The target was the calponin-homology (CH) domain of the protein sickie from Drosophila melanogaster, and the starting design was a helical minibinder of 77 residues.

Target sequence: RDYAEIYTDWANYYLERAKSKRKVTDLSADCRDGLLLAEVIEAVTSFKVPDLVKKPKNQQQMFDNVNSCLHVLRSQSVGGLENITTNDICAGRLKAVLALFFALSRFKQ

Starting design: SSPSLKEQIEGYRRALAVYQAHIEFLREDIAEAEARGGEGGEREKRSLEAQLEQAQIEFEQNREARPQLIRELRALQ

Predicted complex (target, then binder):
């Protein structure tokens, strides 16, 4: 079974319940600009990610968005993020994205 | 008001599926670390095995919480 489908279904469950207009269709690719990830974080945890660039135009702005997401999670003591870097997420590295979503799912429980 | 008990149960079902996927992911990583071998591979394997054991414990704890929520839902009927 494709692992990404399971995490995608989980994320979309919370997005739908939060009445988000966004839907995850390609988990690792959709997280690269930080905006969808920030919506998932808010839908799951109620933590609001600050200082987001709403229409990122370059990789630095996408990096800043993802960095803000990880920073908020770490500041709220979400565990399991030790081996996840901002660059991993911005590069769409599936293993890192799955680890991030597992950490969110674990924290929610 | 708050999420219904049915919604909470559906959240648990999805969380359990994510735990199962994570456990399989860890098993694959353990096999990869073993295949690499050497001192680095063995150290990584041991770290991953500890994570696997902990994830299995947490999976079972979450699995047991679901029947309690179902009982609470039925009591409200």
């Amino acid at each position: 079974r494709d692992y990404a489908e399971i995490y995608t279904d989980w994320a979309n469950y919370y997005l739908e319940r939060a009445k988000s207009k966004r839907k995850v269709t390609d988990l690792s690719a959709d997280c690269r600009d930080g905006l969808l990830l920030a919506e998932v974080i808010e839908a799951v945890t109620s933590f609001k990610v600050p200082d987001l660039v709403k229409k990122p135009k370059n990789q630095q702005q996408m990096f800043d968005n993802v960095n803000s997401c990880l920073h908020v999670l770490r500041s709220q003591s979400v565990g399991g993020l030790e081996n996840i870097t901002t660059n991993d997420i911005c590069a769409g590295r599936l293993k890192a994205v799955l680890a991030l979503f597992f950490a969110l799912s674990r924290f929610k429980q | 008001s708050s999420p219904s008990l049915k919604e909470q149960i559906e959240g648990y079902r999805r969380a359990l599926a994510v735990y199962q996927a994570h456990i399989e992911f860890l098993r694959e990583d353990i096999a990869e670390a073993e295949a690499r071998g050497g001192e680095g591979g063995e150290r990584e394997k041991r770290s991953l095995e500890a994570q696997l054991e902990q994830a299995q414990i947490e999976f079972e704890q979450n699995r047991e919480a679901r029947p309690q929520l179902i009982r609470e839902l039925r009591a409200l009927q």

None of these binders was made or assayed; all structures and outcomes were computed.

The binder's first helix formed most of the interface. At its middle, Val18, Tyr19 and His22 lay against an aromatic surface formed by target Tyr7, Trp10 and Phe102. Salt bridges flanked this center, joining binder Glu7 to target Arg17, and binder Asp29 and Glu32 to target Lys95. From the binder's second helix, Glu58 paired with target Arg106. Each step below edited the current lead, meaning the best design up to that point.

## Step 1: V18I

Binder Val18, nestled among target Tyr7, Trp10 and Phe102, became isoleucine. Our calculations indicated that V18I was roughly neutral toward complex formation, and valine stayed. Isoleucine also reached target Ile6 and Ser105, but neighboring binder residues lost contacts with target Trp10 and Ile6, perhaps canceling the gain.

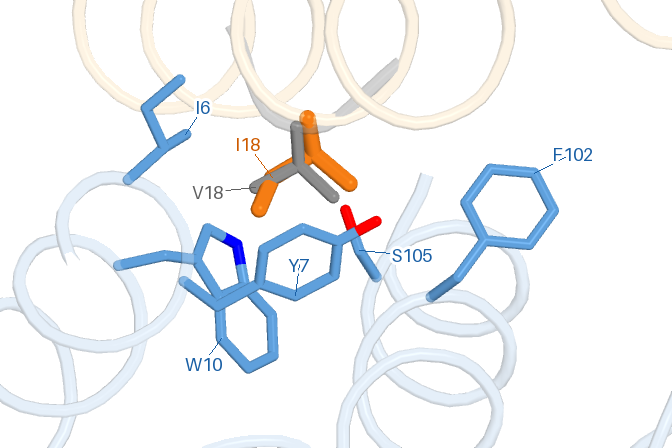
V18I, with the old side chain in gray, the new one in orange, and target Ile6, Tyr7, Trp10, Phe102 and Ser105 in blue. Each close-up shows one of several predicted models, with close polar atoms joined by dashes; the text counts only contacts that most of the models share.

## Step 2: H22I+N62L

Binder His22 rested on target Phe102, while Asn62, in the second helix, grazed target Gln109. Bearing H22I+N62L, the binder was predicted to bind far less strongly, and neither edit was kept. Ile22 touched target Phe102 and Arg106, Leu62 had no lasting contact, and binder Val18 and Tyr19 left Phe102. Disturbed central packing was a plausible cause.

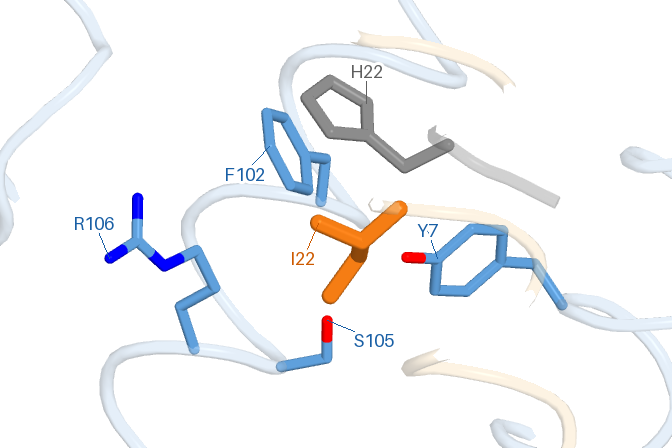
H22I beside target Tyr7, Phe102, Ser105 and Arg106.

## Step 3: R14Y+N62I

Binder Arg14, in the first helix, lay across target Trp10 and Tyr13; binder Asn62 scarcely reached target Gln109. For the R14Y+N62I variant, predicted binding improved, making it the current lead. Tyr14 kept both aromatic partners and added target Asp9, while Ile62 settled against Gln109. A ring may suit this aromatic patch better than a flexible, charged chain, although either edit could have supplied the gain.

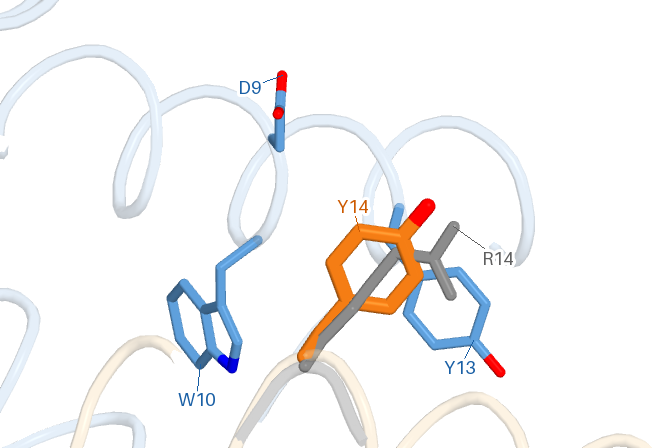
R14Y with target Asp9, Trp10 and Tyr13.

## Step 4: A17P+H22L

Binder Ala17 brushed target Ile6, and binder His22 contacted target Phe102. The A17P+H22L variant's modelled grip was much looser than the current lead's, and it was discarded. Pro17 met Ile6 and Leu22 stayed on Phe102, but binder Val18 lost Phe102 and binder Ala21 lost target Tyr7. Proline lacks the backbone hydrogen-bond donor that a helix uses and may have distorted the first helix; losing histidine may also have mattered.

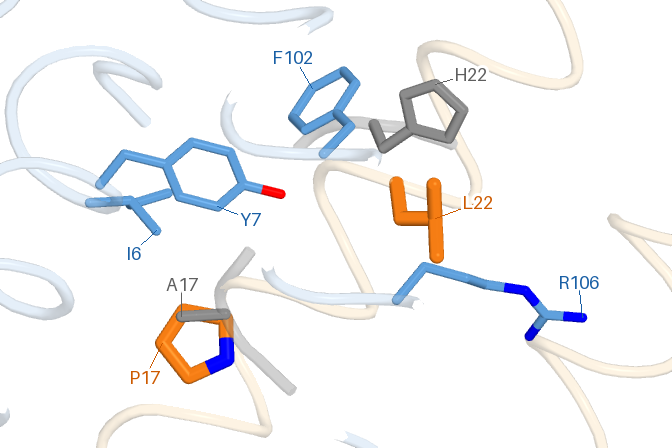
A17P+H22L near target Ile6, Tyr7, Phe102 and Arg106.

## Step 5: Y19W

Binder Tyr19, which leaned on target Phe102, became tryptophan. With Y19W, the binder was expected to bind less avidly, so tyrosine remained. The larger ring added target Ser105, Arg106 and Gln109 to its contacts, yet binder Ala21 parted from target Tyr7. The extra bulk may have shifted the helix, so that touching more of the target did not mean fitting it better.

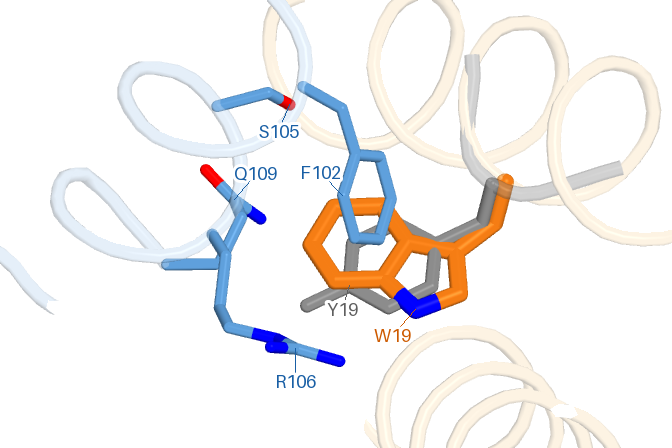
Y19W among target Phe102, Ser105, Arg106 and Gln109.

## Step 6: Y12K

Binder Tyr12, in the first helix, made only glancing contact with target Gln109. As a result of Y12K, computed affinity increased, and this variant became the current lead. Lys12 touched Gln109 just as lightly, so the contacts did not explain the gain. Lysine's preference for helices and for water may have suited this peripheral site.

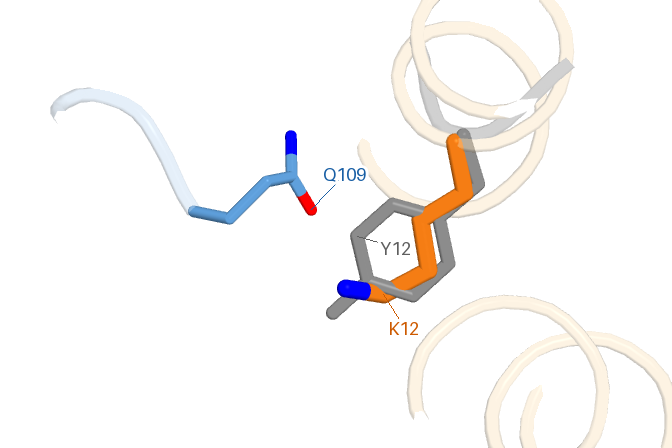
Y12K next to target Gln109.

## Step 7: G11Y+V18F

Binder Gly11 made a backbone hydrogen bond to target Tyr13, and binder Val18 occupied the aromatic center. Our calculations indicated that G11Y+V18F strongly disfavored complex formation, and both edits were dropped. Tyr11 only skimmed the target, while Phe18 spread to target Ile6, Phe101 and Ser105. Target Tyr13 also lost its hydrogen bond with binder Glu7 and its packing with binder Tyr14. Either new ring could have wedged the helix out of position.

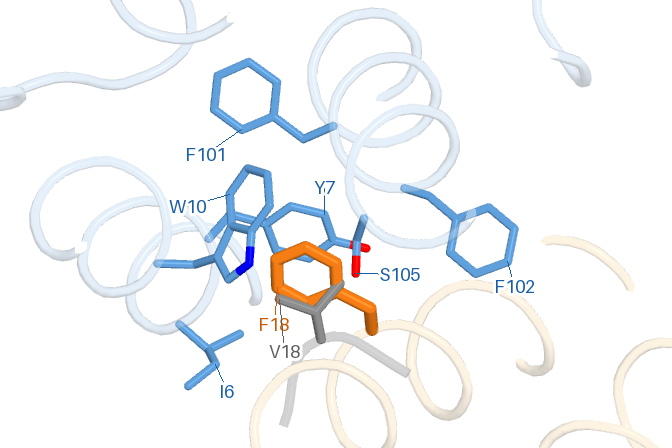
V18F amid target Ile6, Tyr7, Trp10, Phe101, Phe102 and Ser105.

## Step 8: V18F+E58V

Here the binder's central Val18 was replaced together with Glu58, the salt-bridge partner of target Arg106. Bearing V18F+E58V, the binder was predicted to bind far more weakly, and the current lead stood. Phe18 added target Ile6 and Ser105, but Val58 had no stable partner, binder Tyr19 left Arg106, and binder Ile62 left target Gln109. Crowding and the lost charge pair were both possible causes.

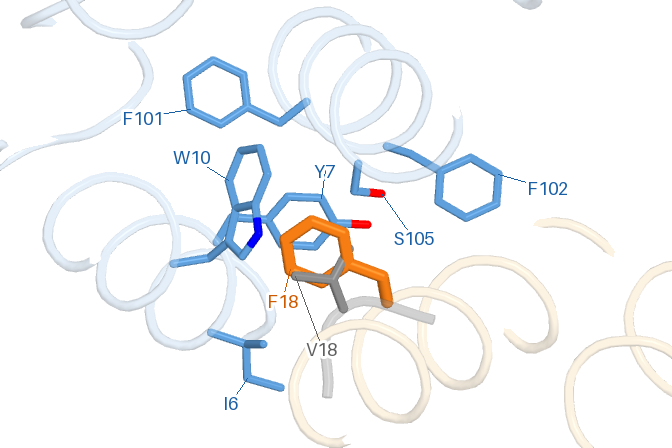
V18F facing target Tyr7, Trp10, Phe102 and their neighbors.

## Step 9: V18E+E28A

Binder Val18 sat against target Tyr7, Trp10 and Phe102, and Glu28, farther along the same binder helix, hydrogen-bonded to target Tyr3. For the V18E+E28A variant, predicted binding deteriorated sharply, and it was rejected. The binder could not be placed reliably, leaving its contacts unknown. Burying a carboxylate among aromatic rings is costly, which made V18E the likelier cause, though it was not tried alone.

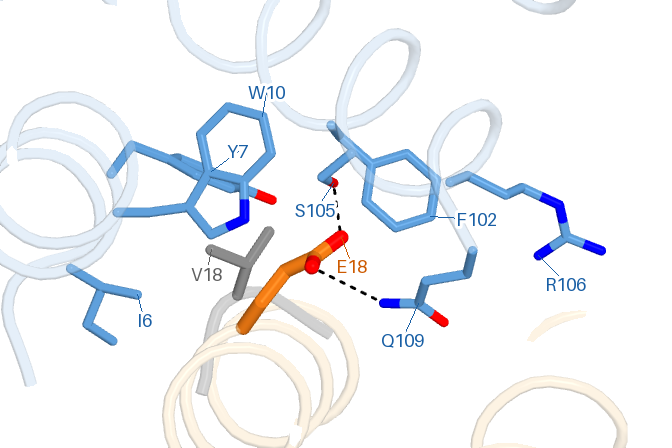
V18E with target residues including Tyr7, Trp10 and Phe102.

## Step 10: E28D

This edit shortened binder Glu28, the hydrogen-bond partner of target Tyr3, while preserving its charge. The E28D variant's computed grip was about as tight as before, and glutamate was retained. Asp28 hardly reached Tyr3, suggesting that this outlying hydrogen bond contributed little.

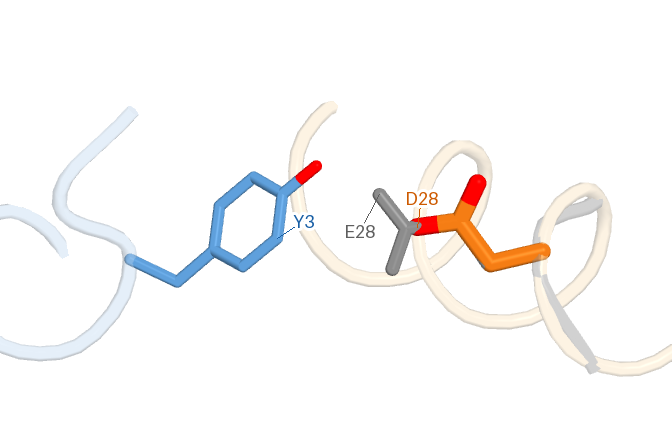
E28D beside target Tyr3.

## Step 11: F25E+A55V

In the current lead, Phe25 of the first helix contacted target Tyr3 and Leu98, while Ala55 of the second had no consistent target partner. With F25E+A55V, the binder was expected to bind more avidly, and both edits were carried forward. Glu25 lay against target Tyr3 and Tyr7 and hydrogen-bonded to the latter, and Val55 reached target Phe102. The gain may have come from a polar partner for the tyrosine, fuller packing around Phe102, or both.

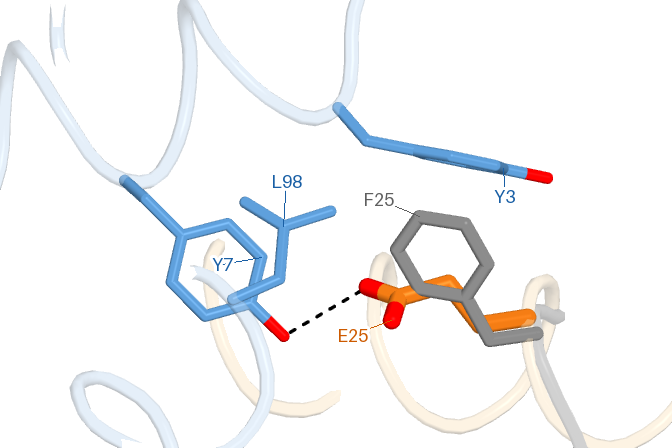
F25E with target Tyr3, Tyr7 and Leu98.

## Step 12: E10S+E24D

Binder Glu10 and Glu24, both in the first helix, touched target Tyr13 and Tyr3, respectively. After E10S+E24D, predicted affinity roughly held, and the current lead was unchanged. Both shorter side chains kept their partners. Binder Glu25 lost its packing and hydrogen bond with target Tyr7, hinting that this interaction was dispensable.

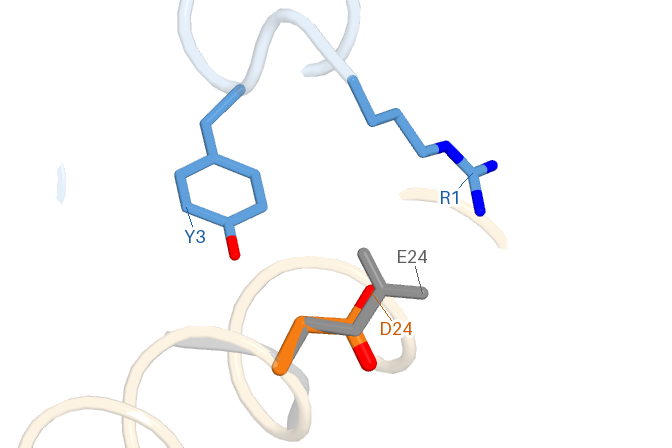
E24D near target Arg1 and Tyr3.

## Step 13: E7D+E28Q

Binder Glu7 formed a salt bridge with target Arg17 and a backbone hydrogen bond with target Tyr13. Binder Glu28 now paired with target Arg1 as well as Tyr3. Our calculations indicated that E7D+E28Q was about neutral toward complex formation, and it was not adopted. Asp7 preserved both interactions, whereas Gln28 merely brushed Tyr3. The Arg1 salt bridge probably added little, as is common where water competes for charges.

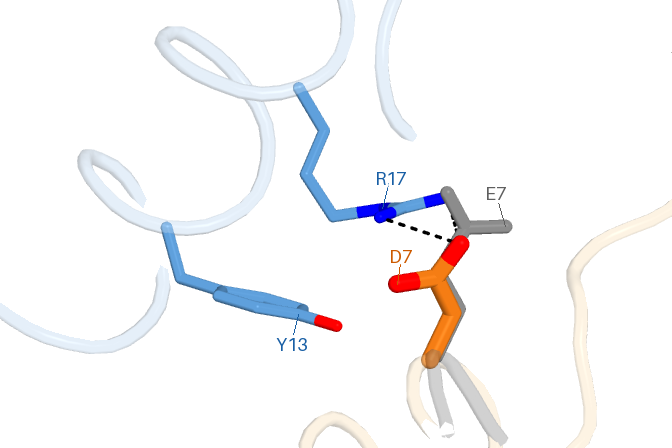
E7D with target Tyr13 and Arg17.

## Step 14: V18F+E28N

Binder Val18 now contacted target Tyr7 and Trp10, and binder Glu28 engaged target Arg1 and Tyr3. Bearing V18F+E28N, the binder bound far less strongly in the predictions and was set aside. Phe18 extended to target Phe101, Phe102 and Ser105, Asn28 only grazed Tyr3, and binder Tyr19 lost target Arg106. Since position 28 had tolerated aspartate and glutamine, an oversized residue at 18 was the more probable explanation.

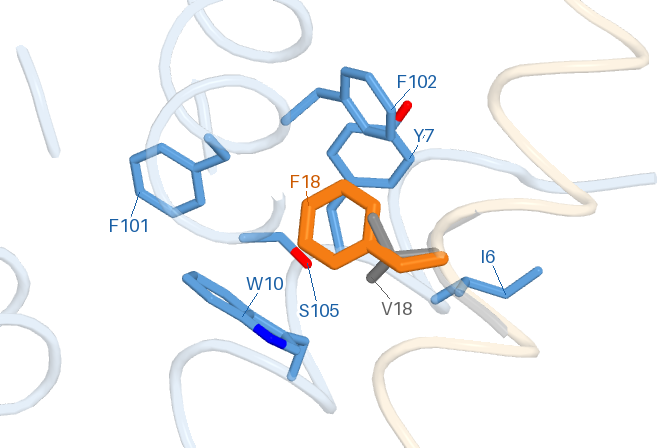
V18F against target Tyr7, Trp10, Phe101, Phe102 and nearby residues.

## Step 15: A15I+Y19R

Binder Ala15 lightly touched target Trp10, Ser105 and Gln109, and binder Tyr19 rested on target Phe102 and Arg106. For the A15I+Y19R variant, modelled binding deteriorated greatly, and neither edit was kept. Ile15 gained no firmer contact, while Arg19 retained both partners and hydrogen-bonded to Ser105. A positive charge beside Arg106 may have been unfavorable, but the contacts alone did not account for the loss.

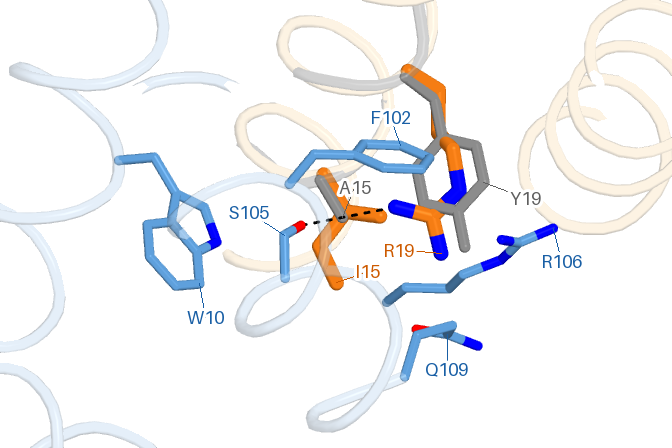
A15I+Y19R with target Trp10, Phe102, Ser105, Arg106 and Gln109.

## Step 16: H22I

Binder His22, still against target Phe102, was this time edited alone. The H22I variant's predicted grip was far looser than before, so histidine stayed. Ile22 still touched Phe102 and binder Glu58 gained packing with target Arg106, but binder Tyr19 lost Arg106 and binder Glu25 lost target Tyr7. Consistent with steps 2 and 4, the site appeared to prefer a flat, polar ring to a branched aliphatic chain.

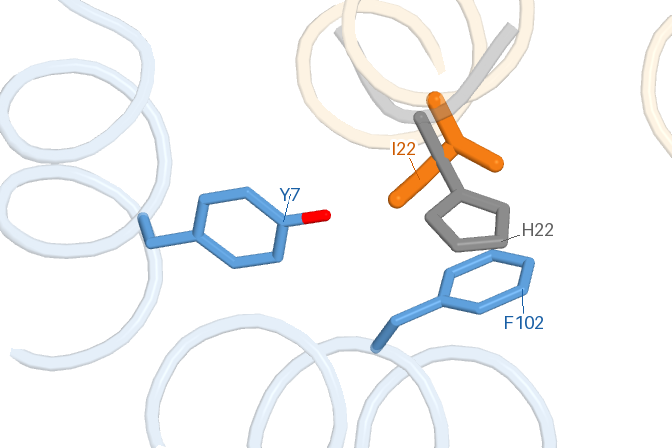
H22I beside target Tyr7 and Phe102.

## The final design

The best design of the series came from step 11 and carried Y12K+R14Y+F25E+A55V+N62I. It was predicted to bind far better than the start, and its interface was modelled with confidence. In that model, binder Lys12 also hydrogen-bonded to target Gln109.

Final sequence: SSPSLKEQIEGKRYALAVYQAHIEELREDIAEAEARGGEGGEREKRSLEAQLEQVQIEFEQIREARPQLIRELRALQ

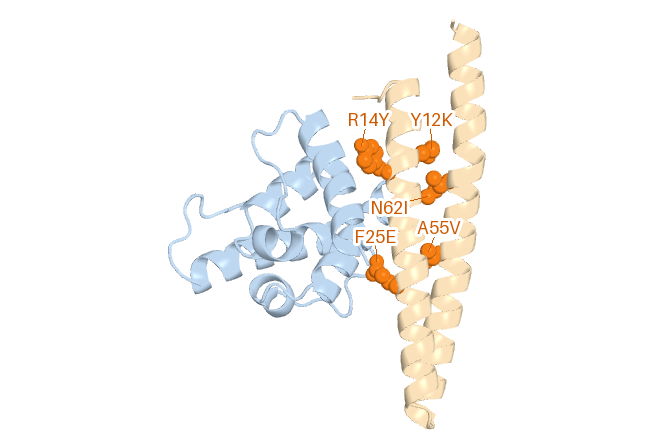
The final complex, with the target in pale blue, the binder in pale orange, and side chains that differ from the start as orange spheres.

## What the target wanted

The predictions favored a helix fitted closely to the target's aromatic surface. At the center, this meant valine or isoleucine at binder position 18, against target Tyr7 and Trp10, with binder Tyr19 and His22 on target Phe102. Tyrosine at binder position 14 with isoleucine at 62, and glutamate at 25 with valine at 55, were favored as pairs, each bringing a hydrophobic side chain of the second helix onto the target. Lysine was preferred to tyrosine at peripheral position 12.

Acidic residues at binder positions 7, 29 and 58 complemented target Arg17, Lys95 and Arg106, though their individual worth was not isolated. Binder positions 7, 10, 24 and 28 accepted other polar side chains with little predicted effect.

The predictions argued directly against tryptophan at binder position 19 and isoleucine at 22. From combined edits, they also cautioned against phenylalanine or glutamate at 18, arginine at 19, a bulky residue at 11 and proline within the first helix. At the center, side chains of the right size and shape fared better than larger ones that touched more of the target.